The starting design is a 93-residue helical minibinder against GroES, the bacterial co-chaperonin. No binding has been measured: the structures and effects described here are all computed predictions.

Target sequence: MKIRPLDDRVVVEPSEPEEKTAGGIVLPDTAREKPLHGKVIAAGPGKLLEKSGERGKMSVKVGDTVIYGKYSGTEVELEGEKYVILRESDILAIQE

Starting binder: SSFVDYEGAERRTKNAKSARDAVKYVLRIARRFRRFIIRQGMPESTIREADAAIQALKNVDLNQPNRYALLMAILIYLDLKRFMKAVERRLAQ

Here is the predicted structure of the unmutated complex.
């Protein structure tokens, strides 16, 4: 696989949505407030810093599980596989 | 007015039948935009940004699985869209 996002873009494979709580109850339609999880499959080299010409260090790497907002980034479905294209700033946390 | 229907171009890129078709399509947009910014008298640094997008498209690895090459074409288009919109804002000022 050779996907090389530019600047600070990150490609994520979303995790399967969890529609039930631990008690089997379907969560309400306020899922806009619920963060999503996904695995980073490609990450850019970092944003080019205009002042120095160097690139900022990326906080995420391929293989990380990240947490991001439900309506962040650009959703893409290709050949039945779902991806989300984010910028680094769209990522809320790295899940350990 | 916008240089191209950005959302329509995004949809067409996402729905391309092959990565080769997506790359050809986005490359046509990038080349037309390069000519447009030259006609507008934009500085050399702006022309170099258009050239960088064109080079990125030429470098897409079409030997990998099609969906990954398509993702790369889409990624490049999203950056190109951002660049084109930024130039349009500067021209409107």
């Amino acid at each position: 696989m050779k996907i090389r996002p530019l600047d600070d873009r990150v490609v994520v494979e979303p995790s399967e949505p969890e529609e039930k709580t631990a008690g089997g109850i379907v969560l309400p339609d306020t899922a806009r407030e619920k963060p999503l999880h996904g695995k980073v499959i490609a990450a850019g080299p970092g944003k080019l810093l205009e002042k120095s010409g160097e690139r900022g260090k990326m906080s995420v790497k391929v293989g990380d599980t990240v947490i991001y907002g439900k309506y962040s980034g650009t959703e893409v479905e290709l050949e039945g596989e779902k991806y989300v294209i984010l910028r680094e700033s769209d990522i809320l946390a790295i899940q350990e | 007015s916008s240089f191209v229907d950005y959302e329509g171009a995004e949809r067409r890129t996402k729905n391309a039948k092959s990565a080769r078709d997506a790359v050809k399509y986005v490359l046509r947009i990038a080349r037309r935009f390069r000519r447009f910014i030259i006609r507008q008298g934009m500085p050399e640094s702006t022309i170099r940004e258009a050239d960088a997008a064109i080079q990125a498209l030429k470098n897409v690895d079409l030997n990998q699985p099609n969906r990954y090459a398509l993702l790369m074409a889409i990624l490049i288009y999203l950056d190109l869209k951002r660049f084109m919109k930024a130039v349009e804002r500067r021209l409107a000022q």

The binder lays helix 4 across the target's strands and N-terminal loop. Binder L70, L71, I74, L75 and L78 cover a largely nonpolar patch that includes target I3, V11, V76, L78 and I85. At one end, binder D61 and Q64 meet target K2 from a loop; at the other, binder D79 and R82 lie beside target R9. K14, on binder helix 1, hydrogen bonds to the backbone of target E75.

## Variant 1: M72Q

Binder M72, on helix 4, rests against target I3 and R4. Predicted binding improves after M72Q, and this variant becomes the current lead. The glutamine gives up I3 but stays against R4 and hydrogen bonds to its backbone, probably satisfying a polar group that methionine cannot.

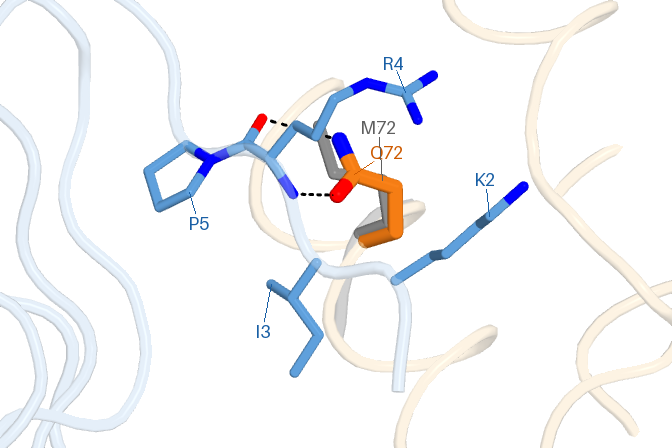
M72Q, with the old side chain in gray, the new one in orange, and target K2, I3, R4 and P5 in blue. Here and below, any dashes link polar atoms that lie close in one sampled model; the text goes by what most predictions agree on, which may be fewer bonds.

## Variant 2: Y68E

Binder Y68, early in helix 4, lies against target M1 and I3. The model estimates that Y68E greatly diminishes binding. Glutamate still reaches both residues and binder R67 picks up target L78, but binder D61 and Q64 lose contacts with target K2. The ring may help hold the target's N-terminus against the binder loop.

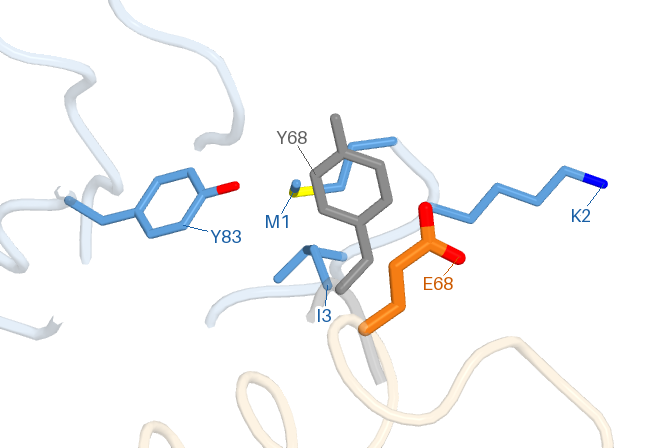
Y68E beside target M1, K2, I3 and Y83.

## Variant 3: L71V

Binder L71 sits among target I3, L78 and Y83. With L71V, the binder is predicted to underperform the current lead by a wide margin. No reliable bound arrangement emerges. Valine is shorter and less suited to a helix, and plausibly leaves this hydrophobic pocket poorly filled.

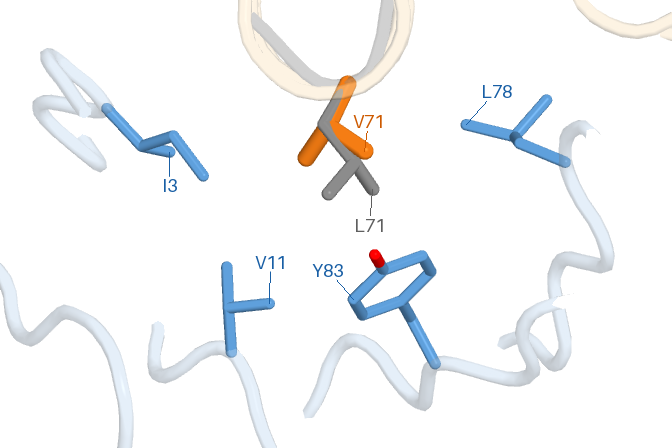
L71V laid onto the current lead's pose, with target I3, V11, L78 and Y83.

## Variant 4: D79L

Binder D79, on helix 4, touches target L6 and forms a salt bridge with target R9. The predicted change in binding for D79L is a large decrease. The model cannot place the binder with confidence, perhaps because a bulkier, nonpolar side chain suits this charged edge poorly.

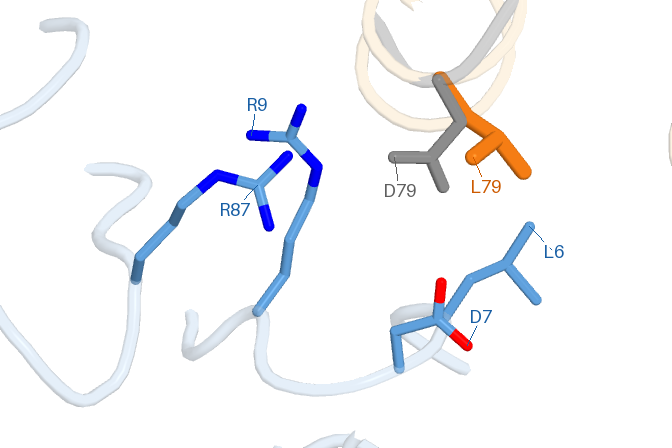
D79L overlaid on the current lead's pose, near target L6, D7, R9 and R87.

## Variant 5: D61L/R82V

Binder D61 contacts target K2 from the loop, while binder R82, late in helix 4, is close to the like charge of target R87. Modelled binding deteriorates sharply after D61L/R82V, and the binder's position becomes uncertain. Losing an acid beside K2 could be costly, as could putting valine in a helix, but the two effects cannot be separated.

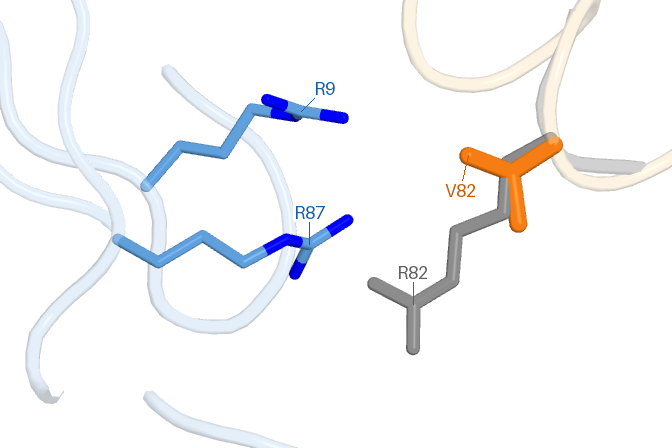
The R82V mutation laid onto the current lead's pose, with target R9 and R87.

## Variant 6: L71I

L71I puts an isomer in place of the binder leucine that contacts target I3, L78 and Y83. By the model's estimate, it weakens binding greatly. Isoleucine keeps those partners and adds target V11, while binder I74 loses touch with target L78. These modest shifts hardly explain so large a drop, though the valine result also suggests that branching near the backbone fits badly here.

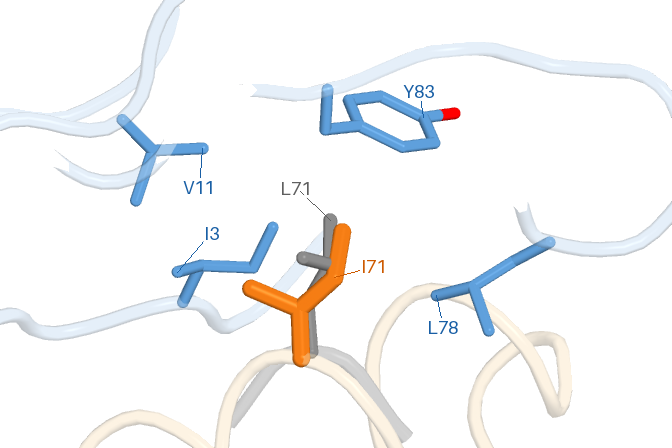
L71I among target I3, V11, L78 and Y83.

## Variant 7: Q72Y

Binder Q72 lies along target R4 and hydrogen bonds to its backbone. The binder with Q72Y is expected to fall far short of the current lead. It has no dependable docked position; the rigid ring may be too bulky to sit so near the target's main chain.

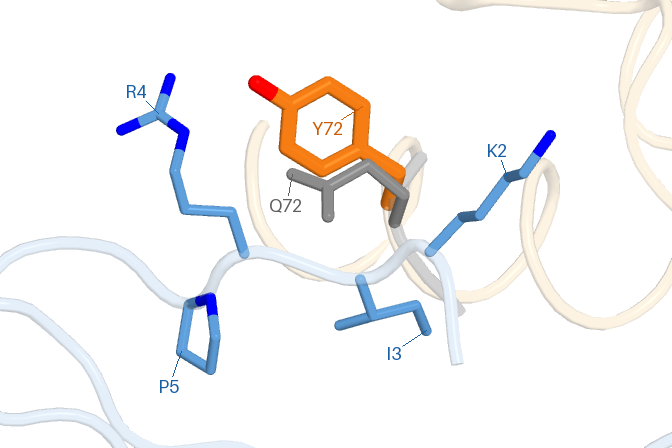
Q72Y beside target K2, I3, R4 and P5.

## Variant 8: E10L

Binder E10, on helix 1, only grazes target T74. For E10L, the computed change in binding is an increase, and the mutation joins M72Q in the current lead. Leucine also just brushes T74, so the contacts offer little explanation. A nonpolar side chain may be easier than a charge to shield from water at this rim.

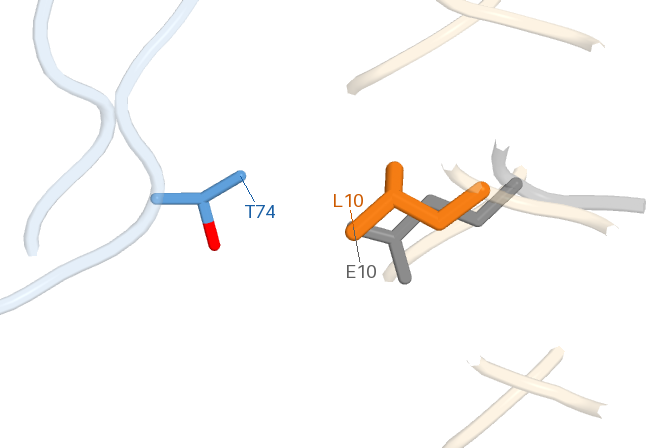
E10L next to target T74.

## Variant 9: Q72K

Q72K exchanges the binder amide that bonds to the backbone of target R4 for an amine. Predicted binding deteriorates severely, and the model settles on no clear complex. Likely reasons are the loss of the amide's hydrogen-bond geometry and the arrival of a positive charge beside R4.

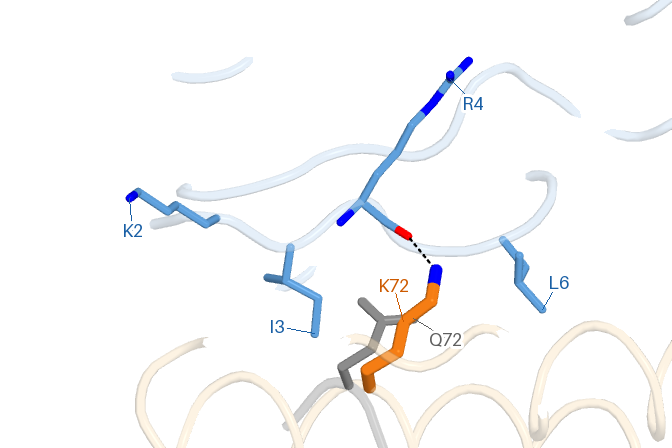
Q72K with target K2, I3, R4 and L6.

## Variant 10: Y68F/Q72R

Binder Y68 covers target M1 and I3, and Q72, a helical turn away, engages target R4. The model estimates that Y68F/Q72R strongly reduces binding. The resulting placement is unreliable. Arginine may share lysine's difficulty beside R4, but a cost from removing the tyrosine hydroxyl cannot be excluded.

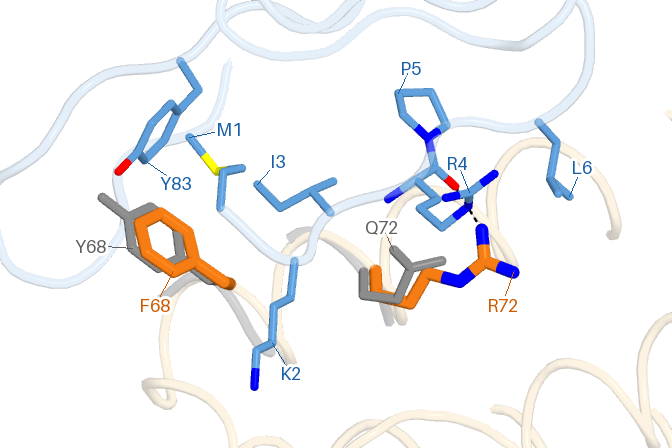
Y68F/Q72R with target M1 through L6 and Y83.

## Variant 11: L75Y

Binder L75, midway along helix 4, nestles against target P5, V11 and I85. The binder with L75Y is predicted to trail far behind the current lead. No convincing complex forms in the model, probably because this snug nonpolar site cannot take a large ring with a polar tip.

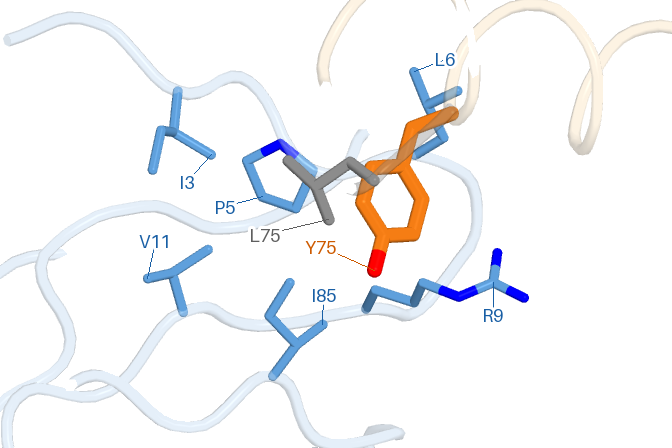
L75Y among target I3, P5, L6, R9, V11 and I85.

## Variant 12: A53R

Binder A53, on helix 3, has no consistent contact with the target. The predicted effect of A53R is an increase in binding, so the current lead becomes E10L/A53R/M72Q. Arginine makes no lasting contact either, while binder D79 loses its salt bridge to target R9 and comes near the like charge of target D7. Neither shift accounts for the gain.

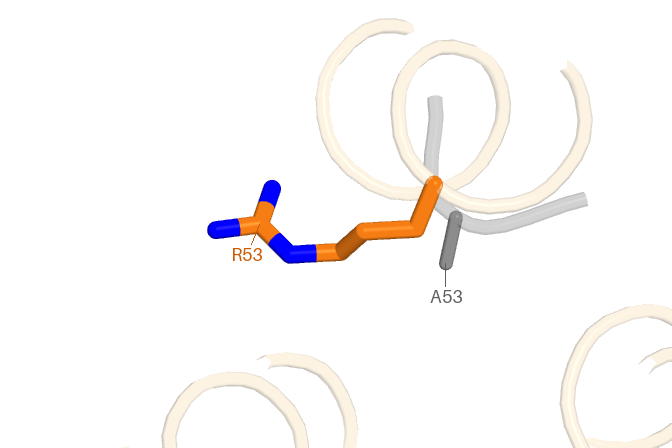
A53R, with no target residue close enough to be drawn.

## Variant 13: Y68E on the updated lead

Y68E again replaces the binder ring lying on target M1 and I3, now with E10L and A53R present. Computed binding deteriorates, though less steeply than before. Glutamate keeps both partners and binder R67 gains packing against target L78 and Y83, but target K2 loses its salt bridge to binder D61 and its contacts with binder Q64. The repeated disturbance supports the idea that the ring steadies this end of the interface.

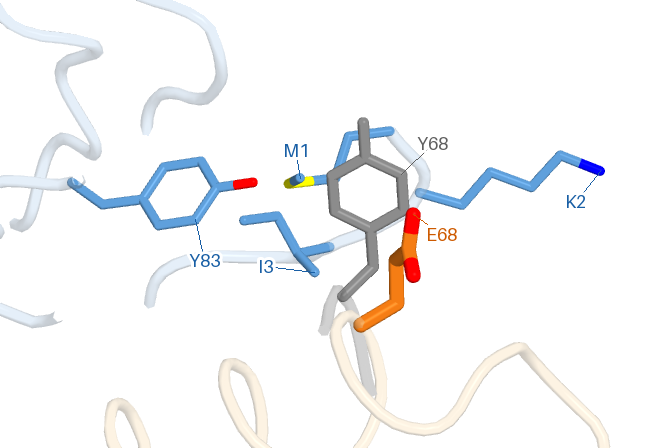
Y68E near target M1, K2, I3 and Y83.

## Variant 14: Q72D

Q72D puts a short acid where the binder glutamine reaches the backbone of target R4. The model estimates a major loss of binding and leaves the docking unresolved. Although its charge complements R4, aspartate has less reach and cannot donate a hydrogen bond, which may matter more here.

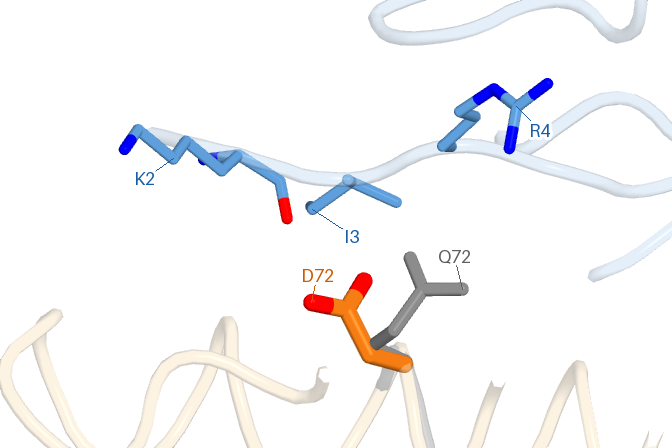
Q72D laid onto the current lead's pose, beside target K2, I3 and R4.

## Variant 15: K14N/L71I

Binder K14 bonds to the backbone of target E75 and touches target V76, while binder L71 meets target I3, L78 and Y83. With K14N/L71I, the binder is predicted to underperform the current lead greatly, and its position is poorly defined. L71I alone was very costly earlier and could suffice, leaving the effect of K14N unknown.

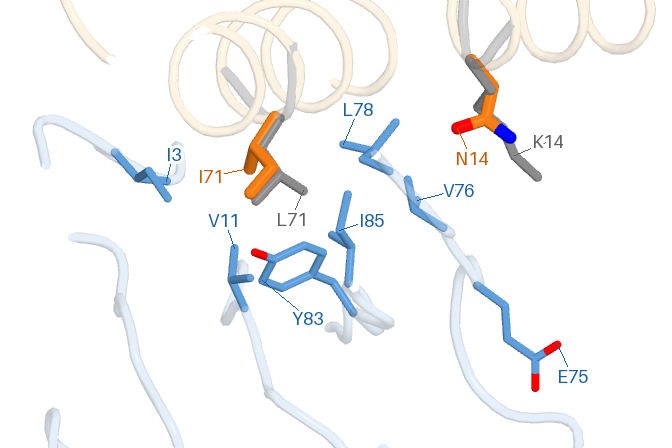
K14N/L71I overlaid on the current lead's pose, with target I3, V11, E75, V76, L78, Y83 and I85.

## Variant 16: L70K

Binder L70, on helix 4, leans on target L78. The predicted change in binding for L70K is essentially none, and the mutation is not carried forward. Lysine keeps the contact, and binder R67 gains a salt bridge with target E79. The lysine's hydrocarbon stem probably stands in for leucine while its charge stays in water.

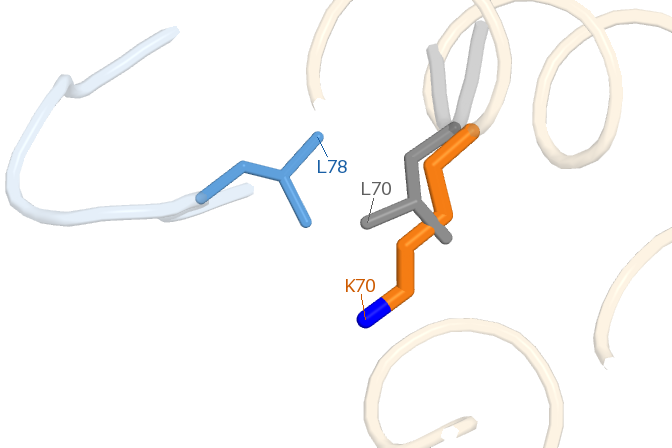
L70K against target L78.

## Variant 17: L75K

L75K places a lysine where the binder leucine meets target P5, V11 and I85. Modelled binding deteriorates drastically, with no trustworthy bound structure. Unlike position 70, this site appears too enclosed to let a charge escape to water.

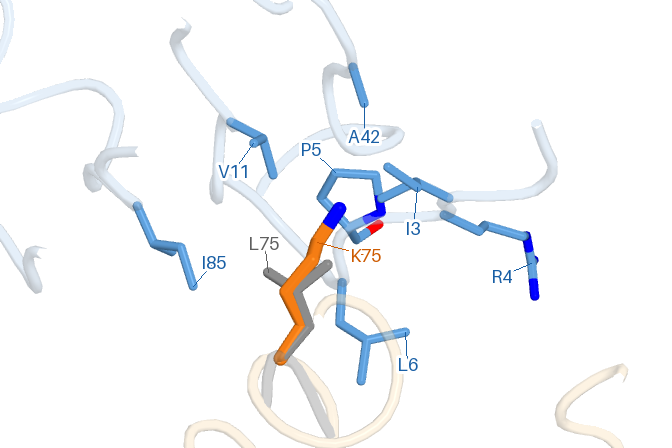
L75K laid onto the current lead's pose, among target residues including I3, P5, V11 and I85.

## Variant 18: A56Y/R82D

Binder A56, on helix 3, makes no regular target contact, and binder R82 sits near the positive charge of target R87. The model estimates that A56Y/R82D boosts binding, and both mutations are kept. Y56 reaches target L6, while D82 forms salt bridges with target R9 and R87. Added packing and the switch from repulsion to attraction are both plausible causes, and neither mutation is tested alone.

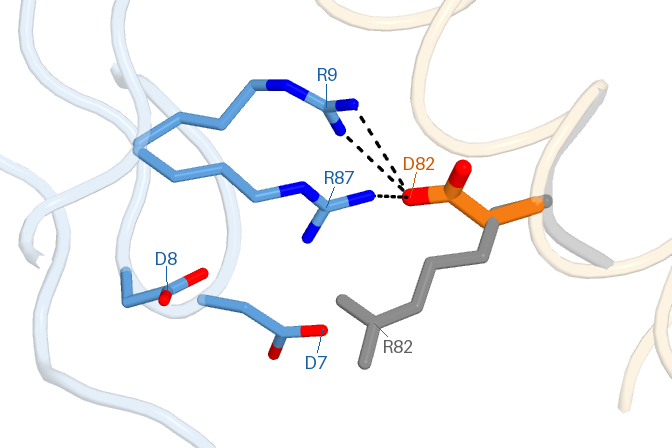
The R82D mutation with target D7, D8, R9 and R87.

## The best design and what GroES favors

The best design overall carries E10L/A53R/A56Y/M72Q/R82D and is predicted to bind far better than the starting binder.

Its sequence: SSFVDYEGALRRTKNAKSARDAVKYVLRIARRFRRFIIRQGMPESTIREADARIQYLKNVDLNQPNRYALLQAILIYLDLKDFMKAVERRLAQ

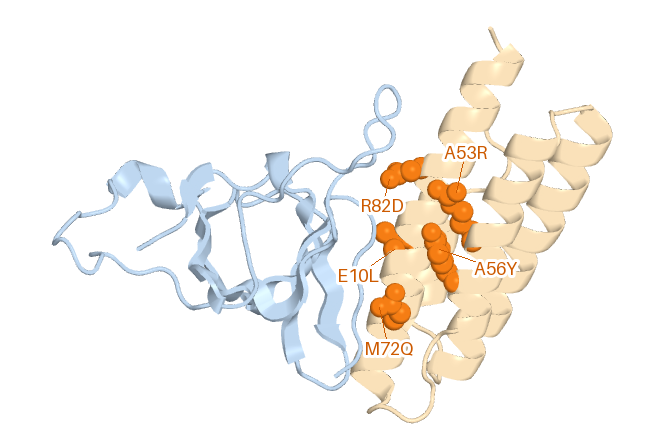
The whole final complex, with the target in pale blue, the binder in pale orange and the side chains that differ from the start as orange spheres.

The predictions favor a closely fitted hydrophobic center on binder helix 4. Leucine is preferred at 71, against target I3, L78 and Y83, and at 75, against target P5, V11 and I85. They argue against valine or isoleucine at 71 and tyrosine or lysine at 75, whereas position 70 tolerates lysine. Binder I74 and L78 extend this surface but are not varied.

Along the target's N-terminal loop, the model prefers tyrosine to glutamate at binder position 68, with binder D61 and Q64 holding target K2. At binder position 72 it favors glutamine, a neutral side chain that hydrogen bonds to the backbone of target R4. Methionine does less well there, and every variant with an aromatic or charged replacement does far worse.

Near target R9 and R87, the predictions favor keeping binder D79 rather than leucine, and placing aspartate at 82 together with tyrosine at 56. Binder L10, which rests on target T74 in the final complex, and binder R53 are also favored, for less clear reasons. Overall, the preferred binder keeps leucines in the middle of the interface, offers an amide to the target's backbone, and faces target R9 and R87 with acids.